Engineer: The target is the bacterial UPF0102 protein A2297_09190: MVYYKKEVGKQGEDEAARYLRENGYEITDRNFRTRFGEIDIVALENKDIVFVEVKKRNNSSFGTAQAAVDFRKQGKLVKMAFQYIKSKNCGGANFRFDVLAISNGNIELIKNAFSARRGSYY

The starting minibinder is: HEEEEEEKIIEKLIELLEKLIRKLLGDLFELLKGKDKNKKEIRERIKKYLREMRRVLEYLRKHGDSPEVDEFIESFEVFIEAVEEIIEQ

The predicted pose of the binder on its target:
Amino acid sequence: MVYYKKEVGKQGEDEAARYLRENGYEITDRNFRTRFGEIDIVALENKDIVFVEVKKRNNSSFGTAQAAVDFRKQGKLVKMAFQYIKSKNCGGANFRFDVLAISNGNIELIKNAFSARRGSYY
Amino acid sequence: HEEEEEEKIIEKLIELLEKLIRKLLGDLFELLKGKDKNKKEIRERIKKYLREMRRVLEYLRKHGDSPEVDEFIESFEVFIEAVEEIIEQ
Repeated sequence: MVYYKKEVGKQGEDEAARYLRENGYEITDRNFRTRFGEIDIVALENKDIVFVEVKKRNNSSFGTAQAAVDFRKQGKLVKMAFQYIKSKNCGGANFRFDVLAISNGNIELIKNAFSARRGSYY
Repeated sequence: HEEEEEEKIIEKLIELLEKLIRKLLGDLFELLKGKDKNKKEIRERIKKYLREMRRVLEYLRKHGDSPEVDEFIESFEVFIEAVEEIIEQ
């Protein structure tokens, strides 16, 4: 039976946080509330501030969605990131959005999961 | 023939939108780094990108005839609106 869950539970978020720390991220905030919703994890990788969304993957072969974030959700994430940056007065840093997908204990980290090119401005 | 050509055009337009998002996000984050210098220029560039995005969405709405394209357009408009709220502050 394929299990669908729109949100990841506390154990899934704890697994995500451990995975990120093991991969060189420093977690700075979790479940940061904004009026547009919650940012699951905010972390540092090198000097970049990274907003990480933790998602549960659907085992029914919607794999093409793992690299893509719904643009409706992207708009909300951008608003949440902007509010975070102002509230923490950290506008001098570089920023990025990552997705961490969890499926049956497997974790896939998708860096620069928005449509932005990964570091290229060409 | 014609359906295949139209699908190629739609795919290219979606790729164009993705490139515009990258340019726009770069400028948004520069706006947030936040010297007052150049903020007006950055906002005008963002508005230019938004206008280009809306023109592409208008084409997709007229020529895309599938639920997937419709949902893409609606989702992208939410992104555009979020950016507009940010730069109008």

Analyst: Every structure and outcome here is a computed prediction, with no experiment behind it.

Engineer: The first mutant is F29W/E85R, in binder helices 1 and 3. The start has no reliable pose, so neither residue has known partners. Would you expect this to destabilise the complex?

Analyst: Yes, it is likely destabilised. With a larger ring and a reversed charge there is still no reliable pose, so contacts cannot explain the decline.

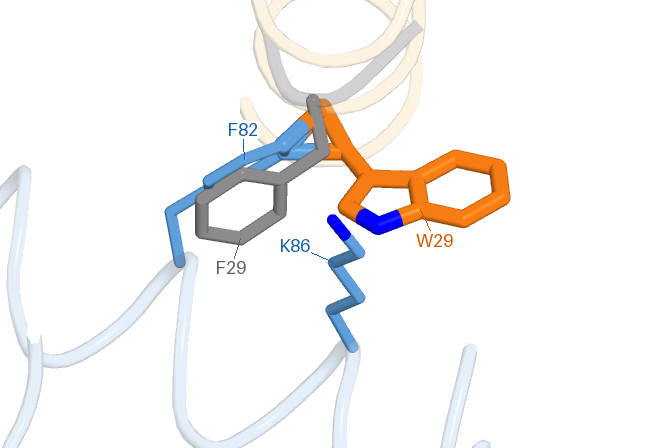
F29W near target Phe82 and Lys86, with the old binder overlaid on the new pose; old side chains are gray, new ones orange and target residues blue. Here and below, any dashes link polar atoms that lie close in one sampled model; the description keeps to bonds found in a majority of the models.

Engineer: Back on the start, E85Y/Q89D changes helix 3 and the binder's last residue, again without known partners. The binding consequence?

Analyst: None, as predicted. The placement remains uncertain, and the start stays the current lead.

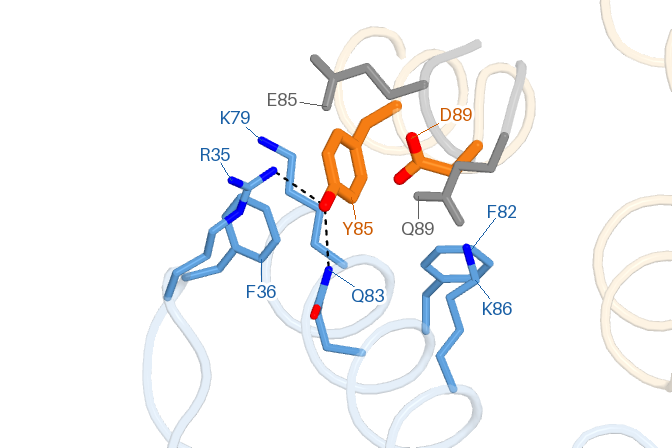
E85Y/Q89D with target Lys79, Phe82, Gln83 and Lys86.

Engineer: F29L/L32Q/F79M replaces hydrophobic residues in helices 1 and 3, none yet placed against the target. Which way, if any, does binding move?

Analyst: Downward, by prediction. Giving up aromatic rings and a leucine may remove useful nonpolar surface, but no dependable pose supports that guess.

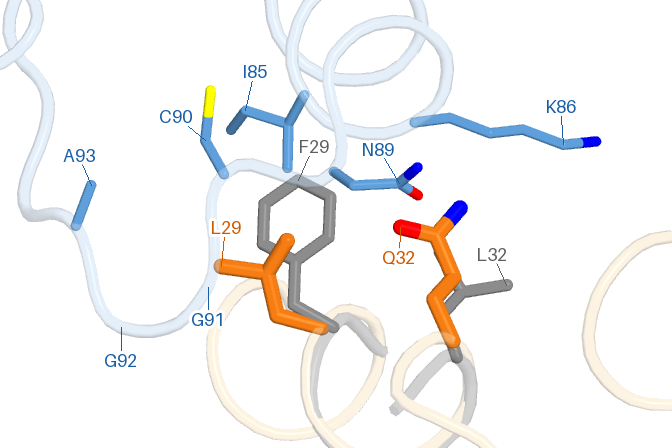
F29L and L32Q near target Ile85, Lys86 and Asn89, with the old binder overlaid.

Engineer: E18S/F29A/K33Y sits entirely in helix 1, whose partners are unknown. Does it destabilise the complex?

Analyst: Likely yes, and the pose stays unresolved. Every mutant replacing binder Phe29 has declined so far, though always with other mutations alongside.

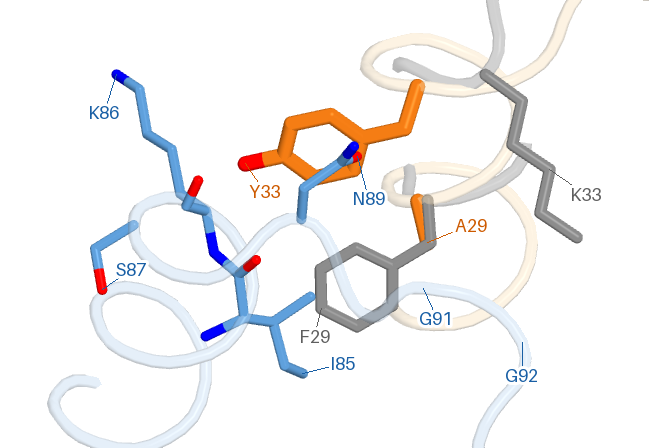
K33Y and F29A near target Ile85, Lys86 and Gly92, with the old binder overlaid.

Engineer: L32M/A82D changes helices 1 and 3, again with no established contacts. A verdict on the effect on binding?

Analyst: Improvement, in the prediction, and a credible pose appears. Binder Met32 nestles against target Phe82, Ile85 and Phe95. Binder Asp82 lies against target Gly75 and forms a salt bridge with target Lys79. A flexible hydrophobe and a charge pair may fix the placement together. This becomes the current lead.

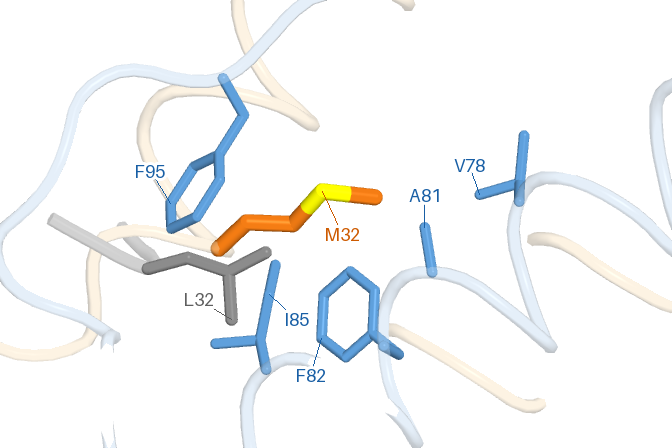
L32M with target Phe82, Ile85 and Phe95.

Engineer: In helix 3, binder Glu74 grazes target Arg72, and binder Phe76 rests on target Phe71. Where does E74I/F76Q move binding?

Analyst: Downward, the prediction says, and the pose becomes unreliable. Removing an acid near an arginine and an aromatic partner for a phenylalanine could each contribute.

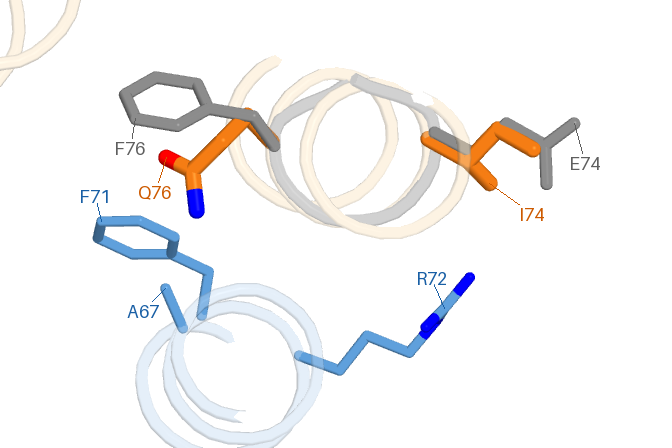
F76Q and E74I near target Ala67, Phe71 and Arg72, overlaid on the earlier pose.

Engineer: Next is M32P/V78A/I86V. Met32 touches target Phe82, Ile85 and Phe95. In helix 3, Val78 has no regular partner, while Ile86 meets target Val78, Lys79 and Phe82. Is the complex destabilised?

Analyst: No, it is likely stabilised by a wide margin. Pro32 keeps target Phe82 and Ile85 and trades Phe95 for Gly91. Ala78 brushes target Arg72, and Val86 keeps target Lys79 and Phe82. Binder Leu28 and Phe29 now reach target Phe82, with Leu28 also on target Val78. Smaller side chains may let the helices settle closer, though no single mutation can be credited. All three enter the current lead.

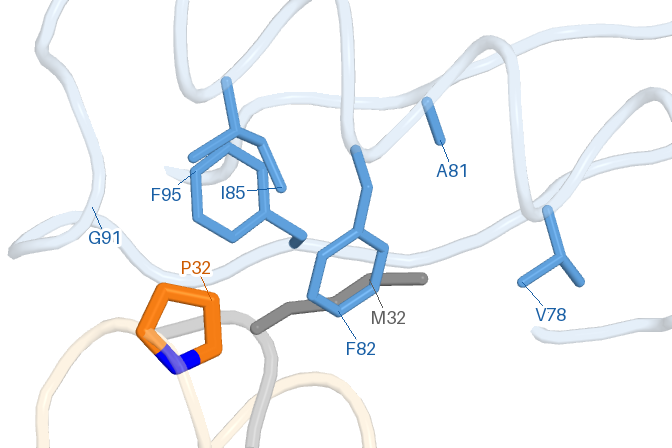
M32P with target Phe82, Ile85, Gly91 and Phe95.

Engineer: Y49E/M53F alters helix 2, where neither residue has a steady hold on the target. Binding?

Analyst: Decline, as modelled. Neither replacement engages the target, yet binder Leu28 loses target Val78 and binder Phe79 loses target Phe114. Altered packing within the binder may be responsible.

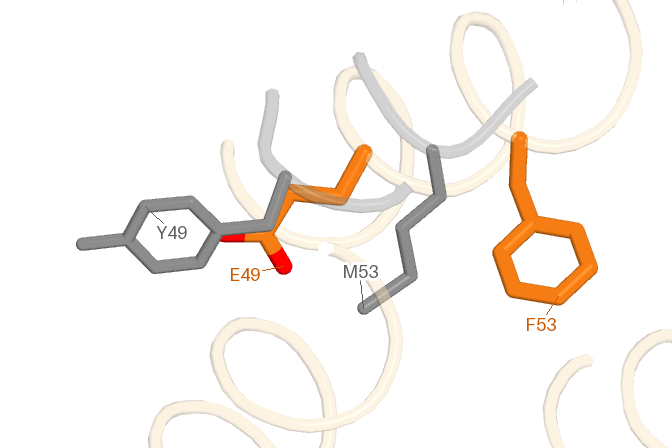
Y49E/M53F, with no target residue close enough to draw.

Engineer: For I21V/F76G/I80A, Ile21 in helix 1 touches target Phe71 and Phe114, Phe76 touches target Phe71, and Ile80 has no regular partner. Which direction does binding take?

Analyst: Sharply downward, by prediction. Val21 keeps only target Phe71, which Gly76 hardly reaches. The binder shifts and loses salt bridges to target Arg72 and Arg117. Glycine offers no ring and favors helices poorly, a plausible part of the cost.

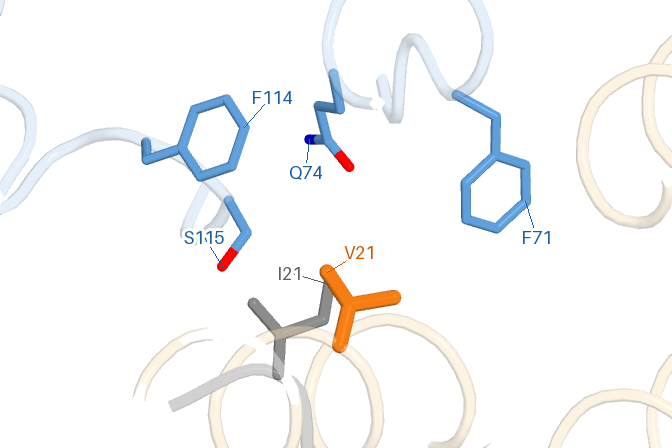
I21V with target Phe71, Gln74 and Phe114.

Engineer: I10Q/R22I/L28A is all in helix 1. Ile10 has no steady partner, Arg22 skims target Tyr121, and Leu28 leans on target Val78 and Phe82. Would it destabilise the complex?

Analyst: Yes, likely severely. Gln10 stays unengaged, Ile22 skims target Arg118, and Ala28 only grazes target Phe82. Salt bridges to target Arg72 and Arg117 also go. Alanine is probably too short to cover that hydrophobic patch, though the other mutations may contribute.

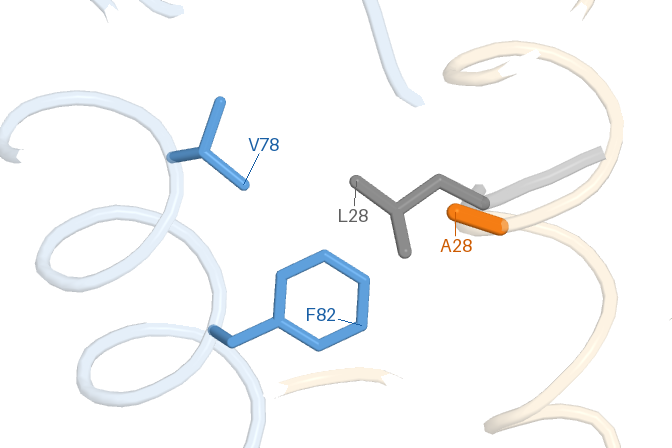
L28A with target Val78 and Phe82.

Engineer: In helix 3, Glu68 has no lasting contact and Glu85 pairs with target Lys79. A verdict on what E68I/E85D does to binding?

Analyst: None, computationally. Asp85 preserves the salt bridge, suggesting either acid serves. Ile68 gains target Thr64 and Ala65, but binder Leu28 loses target Val78 and binder Glu74 loses target Arg72, perhaps cancelling the gain. The current lead stands.

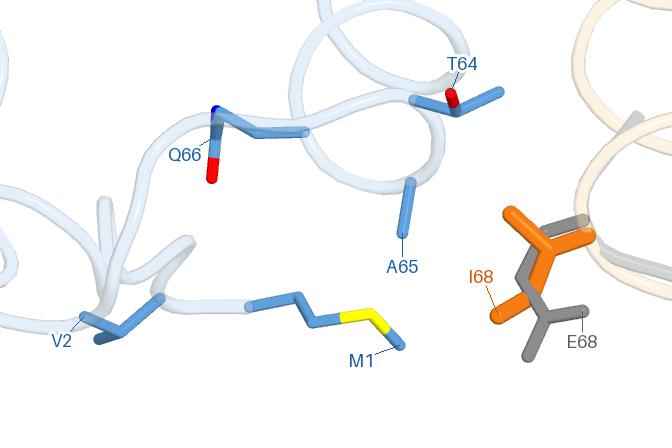
E68I with target Thr64, Ala65 and Gln66.

Engineer: Now E11D/D82S/E85Q. Glu11 in helix 1 pairs with target Arg117. Asp82 and Glu85 both pair with target Lys79, and Asp82 also touches target Gly75 and hydrogen-bonds to the target's Lys76 backbone. Where does binding go?

Analyst: Far downward in the prediction, with no trustworthy pose left. Neutralising both partners of target Lys79 is the likeliest cause, although shortening Glu11 may matter too.

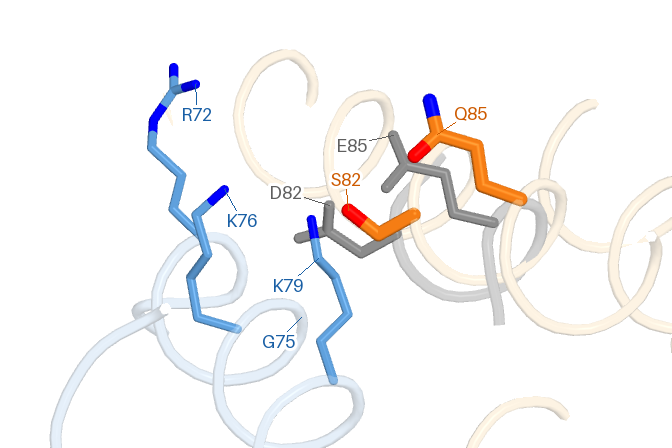
D82S and E85Q near target Gly75, Lys76 and Lys79, overlaid on the earlier pose.

Engineer: For F29L/E68V, Phe29 sits among target Phe51, Phe82, Ile85, Phe95, Arg96 and Phe97, while Glu68 has no steady partner. Is the complex destabilised?

Analyst: Yes, likely by a lot. Leu29 retains only target Phe95 and Phe97. Val68 picks up target Thr64, but the salt bridges to target Arg117 disappear. Since isoleucine at 68 was tolerated in another mutant, I suspect leucine underfills an aromatic pocket that suits phenylalanine.

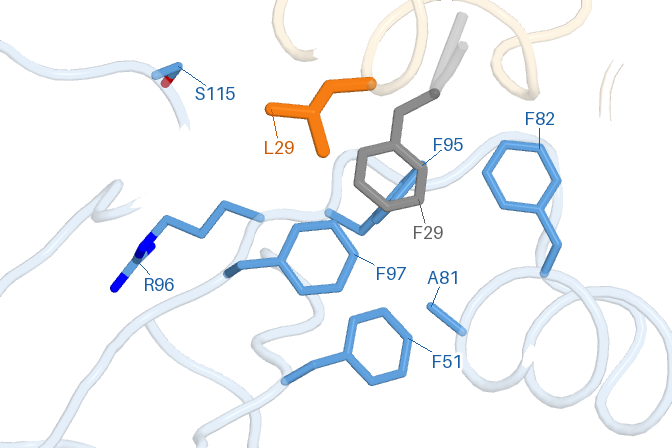
F29L with target Phe51, Phe82, Phe95 and Phe97.

Engineer: In helix 1, Glu18 forms a salt bridge with target Arg117, while Lys33 touches target Gly92 and hydrogen-bonds to target Asn94. How would you sum up binding for E18N/K33Q?

Analyst: Decline, and the predicted drop is large. No reliable pose survives. Asparagine cannot supply the charge, and glutamine may lack lysine's reach, but their effects cannot be separated.

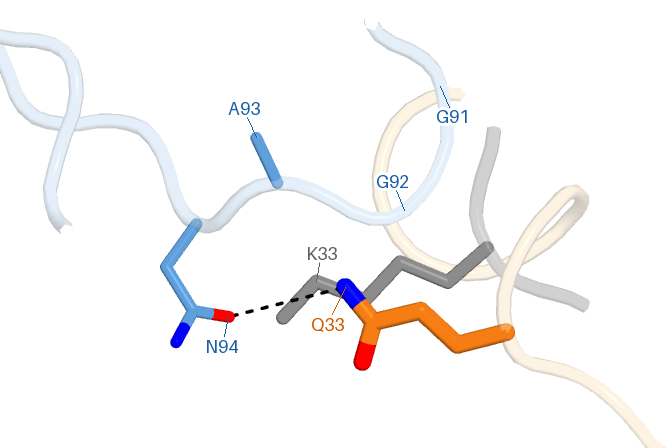
K33Q with target Gly92, Ala93 and Asn94.

Engineer: K8R/L25I also changes helix 1. Lys8 has no regular partner, and Leu25 touches target Phe114. Which way does binding move?

Analyst: Upward, as modelled. Arg8 remains unengaged, while Ile25 keeps target Phe114 and adds target Phe97. Binder Glu85 also settles against target Lys79, though binder Leu28 loses target Val78. Isoleucine's branching probably fits those rings better. Both mutations join the current lead.

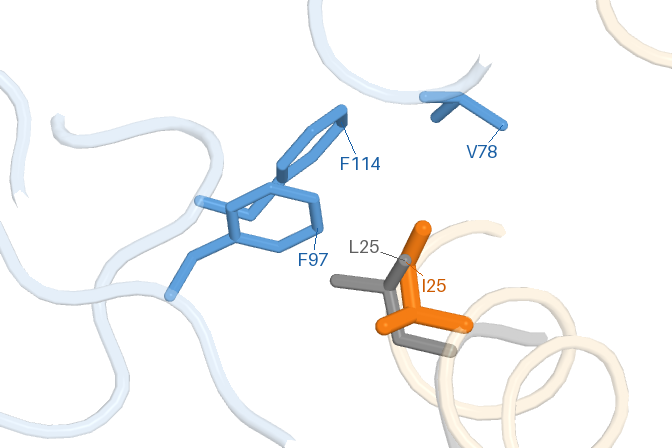
L25I with target Val78, Phe97 and Phe114.

Engineer: G34A/M53F changes the loop after helix 1 and a position in helix 2, neither in steady contact. Would that destabilise the complex?

Analyst: Likely yes. Neither new residue engages, but the pose shifts, separating binder Glu18 from target Arg117 and binder Ile21 from target Phe114. Both mutants containing M53F decline, hinting that the ring disturbs the binder's own packing.

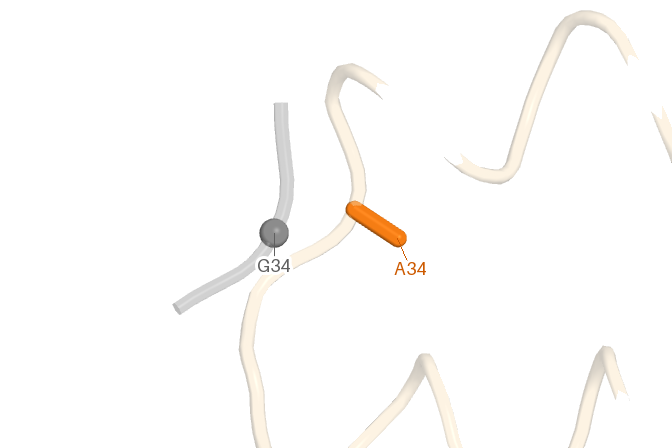
G34A, with no target residue within drawing range.

Engineer: L24I/E41K alters helices 1 and 2, also at residues without regular target partners. A verdict on binding?

Analyst: Decline, predicted to be steep. The replacements stay unengaged, yet the binder moves and loses the same Glu18 and Ile21 contacts, plus its Glu71 bridge to target Arg72. The contacts do not explain why it moves.

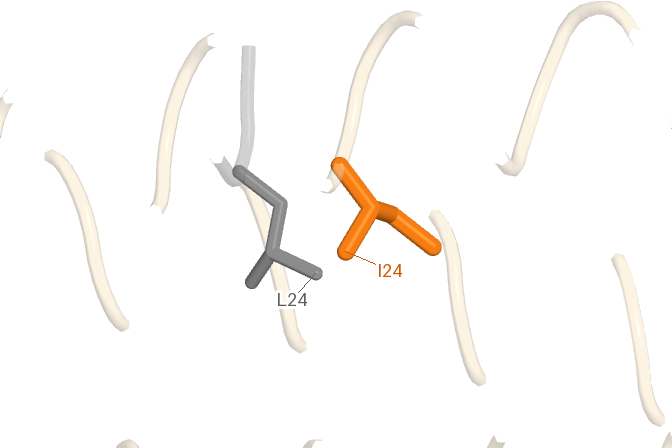
L24I, with no target residue near enough to show.

Engineer: For E11I/P32A/F72L, Glu11 now lacks a steady partner, Pro32 touches target Phe82, Ile85 and Gly91, and Phe72 in helix 3 rests on target Phe71. In what direction does binding go?

Analyst: Strongly downward, by prediction. Ile11 is unengaged, Ala32 loses target Gly91, and Leu72 keeps target Phe71 while adding Thr64, Ala67 and Ala68. As the pose shifts, binder Ile21, Ile25 and Phe29 lose target Phe114, Phe97 and Phe51, respectively. Peripheral gains apparently cannot replace that central packing.

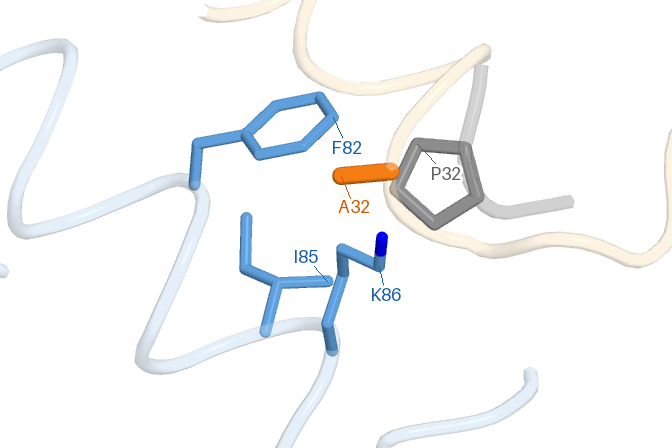
P32A near target Phe82, Ile85 and Lys86, with the old binder overlaid.

Engineer: In helix 1, Lys19 has no lasting contact, and Ile21 touches target Phe71 and Phe114. Would K19A/I21V destabilise the complex?

Analyst: No, stability likely stays about the same, so the current lead remains. Val21 keeps both rings, although binder Glu74 loses its bridge to target Arg72. Valine seems adequate, which points toward F76G or I80A in the earlier triple mutant's decline.

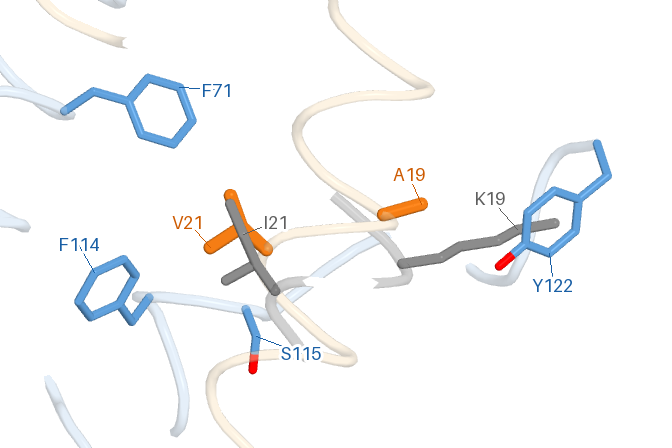
I21V/K19A with target Phe71, Phe114 and Tyr122.

Engineer: Which design comes out best overall?

Analyst: The one carrying K8R/L25I/M32P/V78A/A82D/I86V relative to the successive leads, where position 32 began as leucine. It has a confident modelled interface and far better predicted binding than the start: HEEEEEERIIEKLIELLEKLIRKLIGDLFELPKGKDKNKKEIRERIKKYLREMRRVLEYLRKHGDSPEVDEFIESFEAFIEDVEEVIEQ

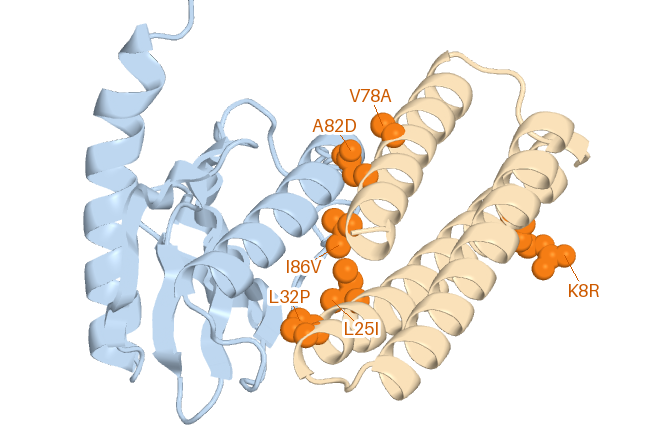
The final complex, with the target pale blue, the binder pale orange and side chains differing from the start as orange spheres.

Engineer: What does this target want from a binder?

Analyst: The predictions favor hydrophobic packing flanked by polar contacts. On binder helix 1, Phe29 fills the pocket around target Phe51, Phe82, Phe95 and Phe97. Isoleucine or valine at 21 and isoleucine at 25 cover target Phe114, while Leu28 and Pro32 meet target Phe82. From helix 3, binder Phe72, Phe76 and Phe79 gather around target Phe71, with compact residues favored at 78 and 86.

Around that packing, they favor binder acids at 18 for target Arg117, at 71 and 74 for target Arg72, and at 82 and 85 for target Lys79, plus binder Lys33 for target Asn94. They argue against shrinking the phenylalanines or Leu28, neutralising those acids, or assuming that positions away from the interface are free to change. Because the mutations came in groups, each individual preference remains an inference.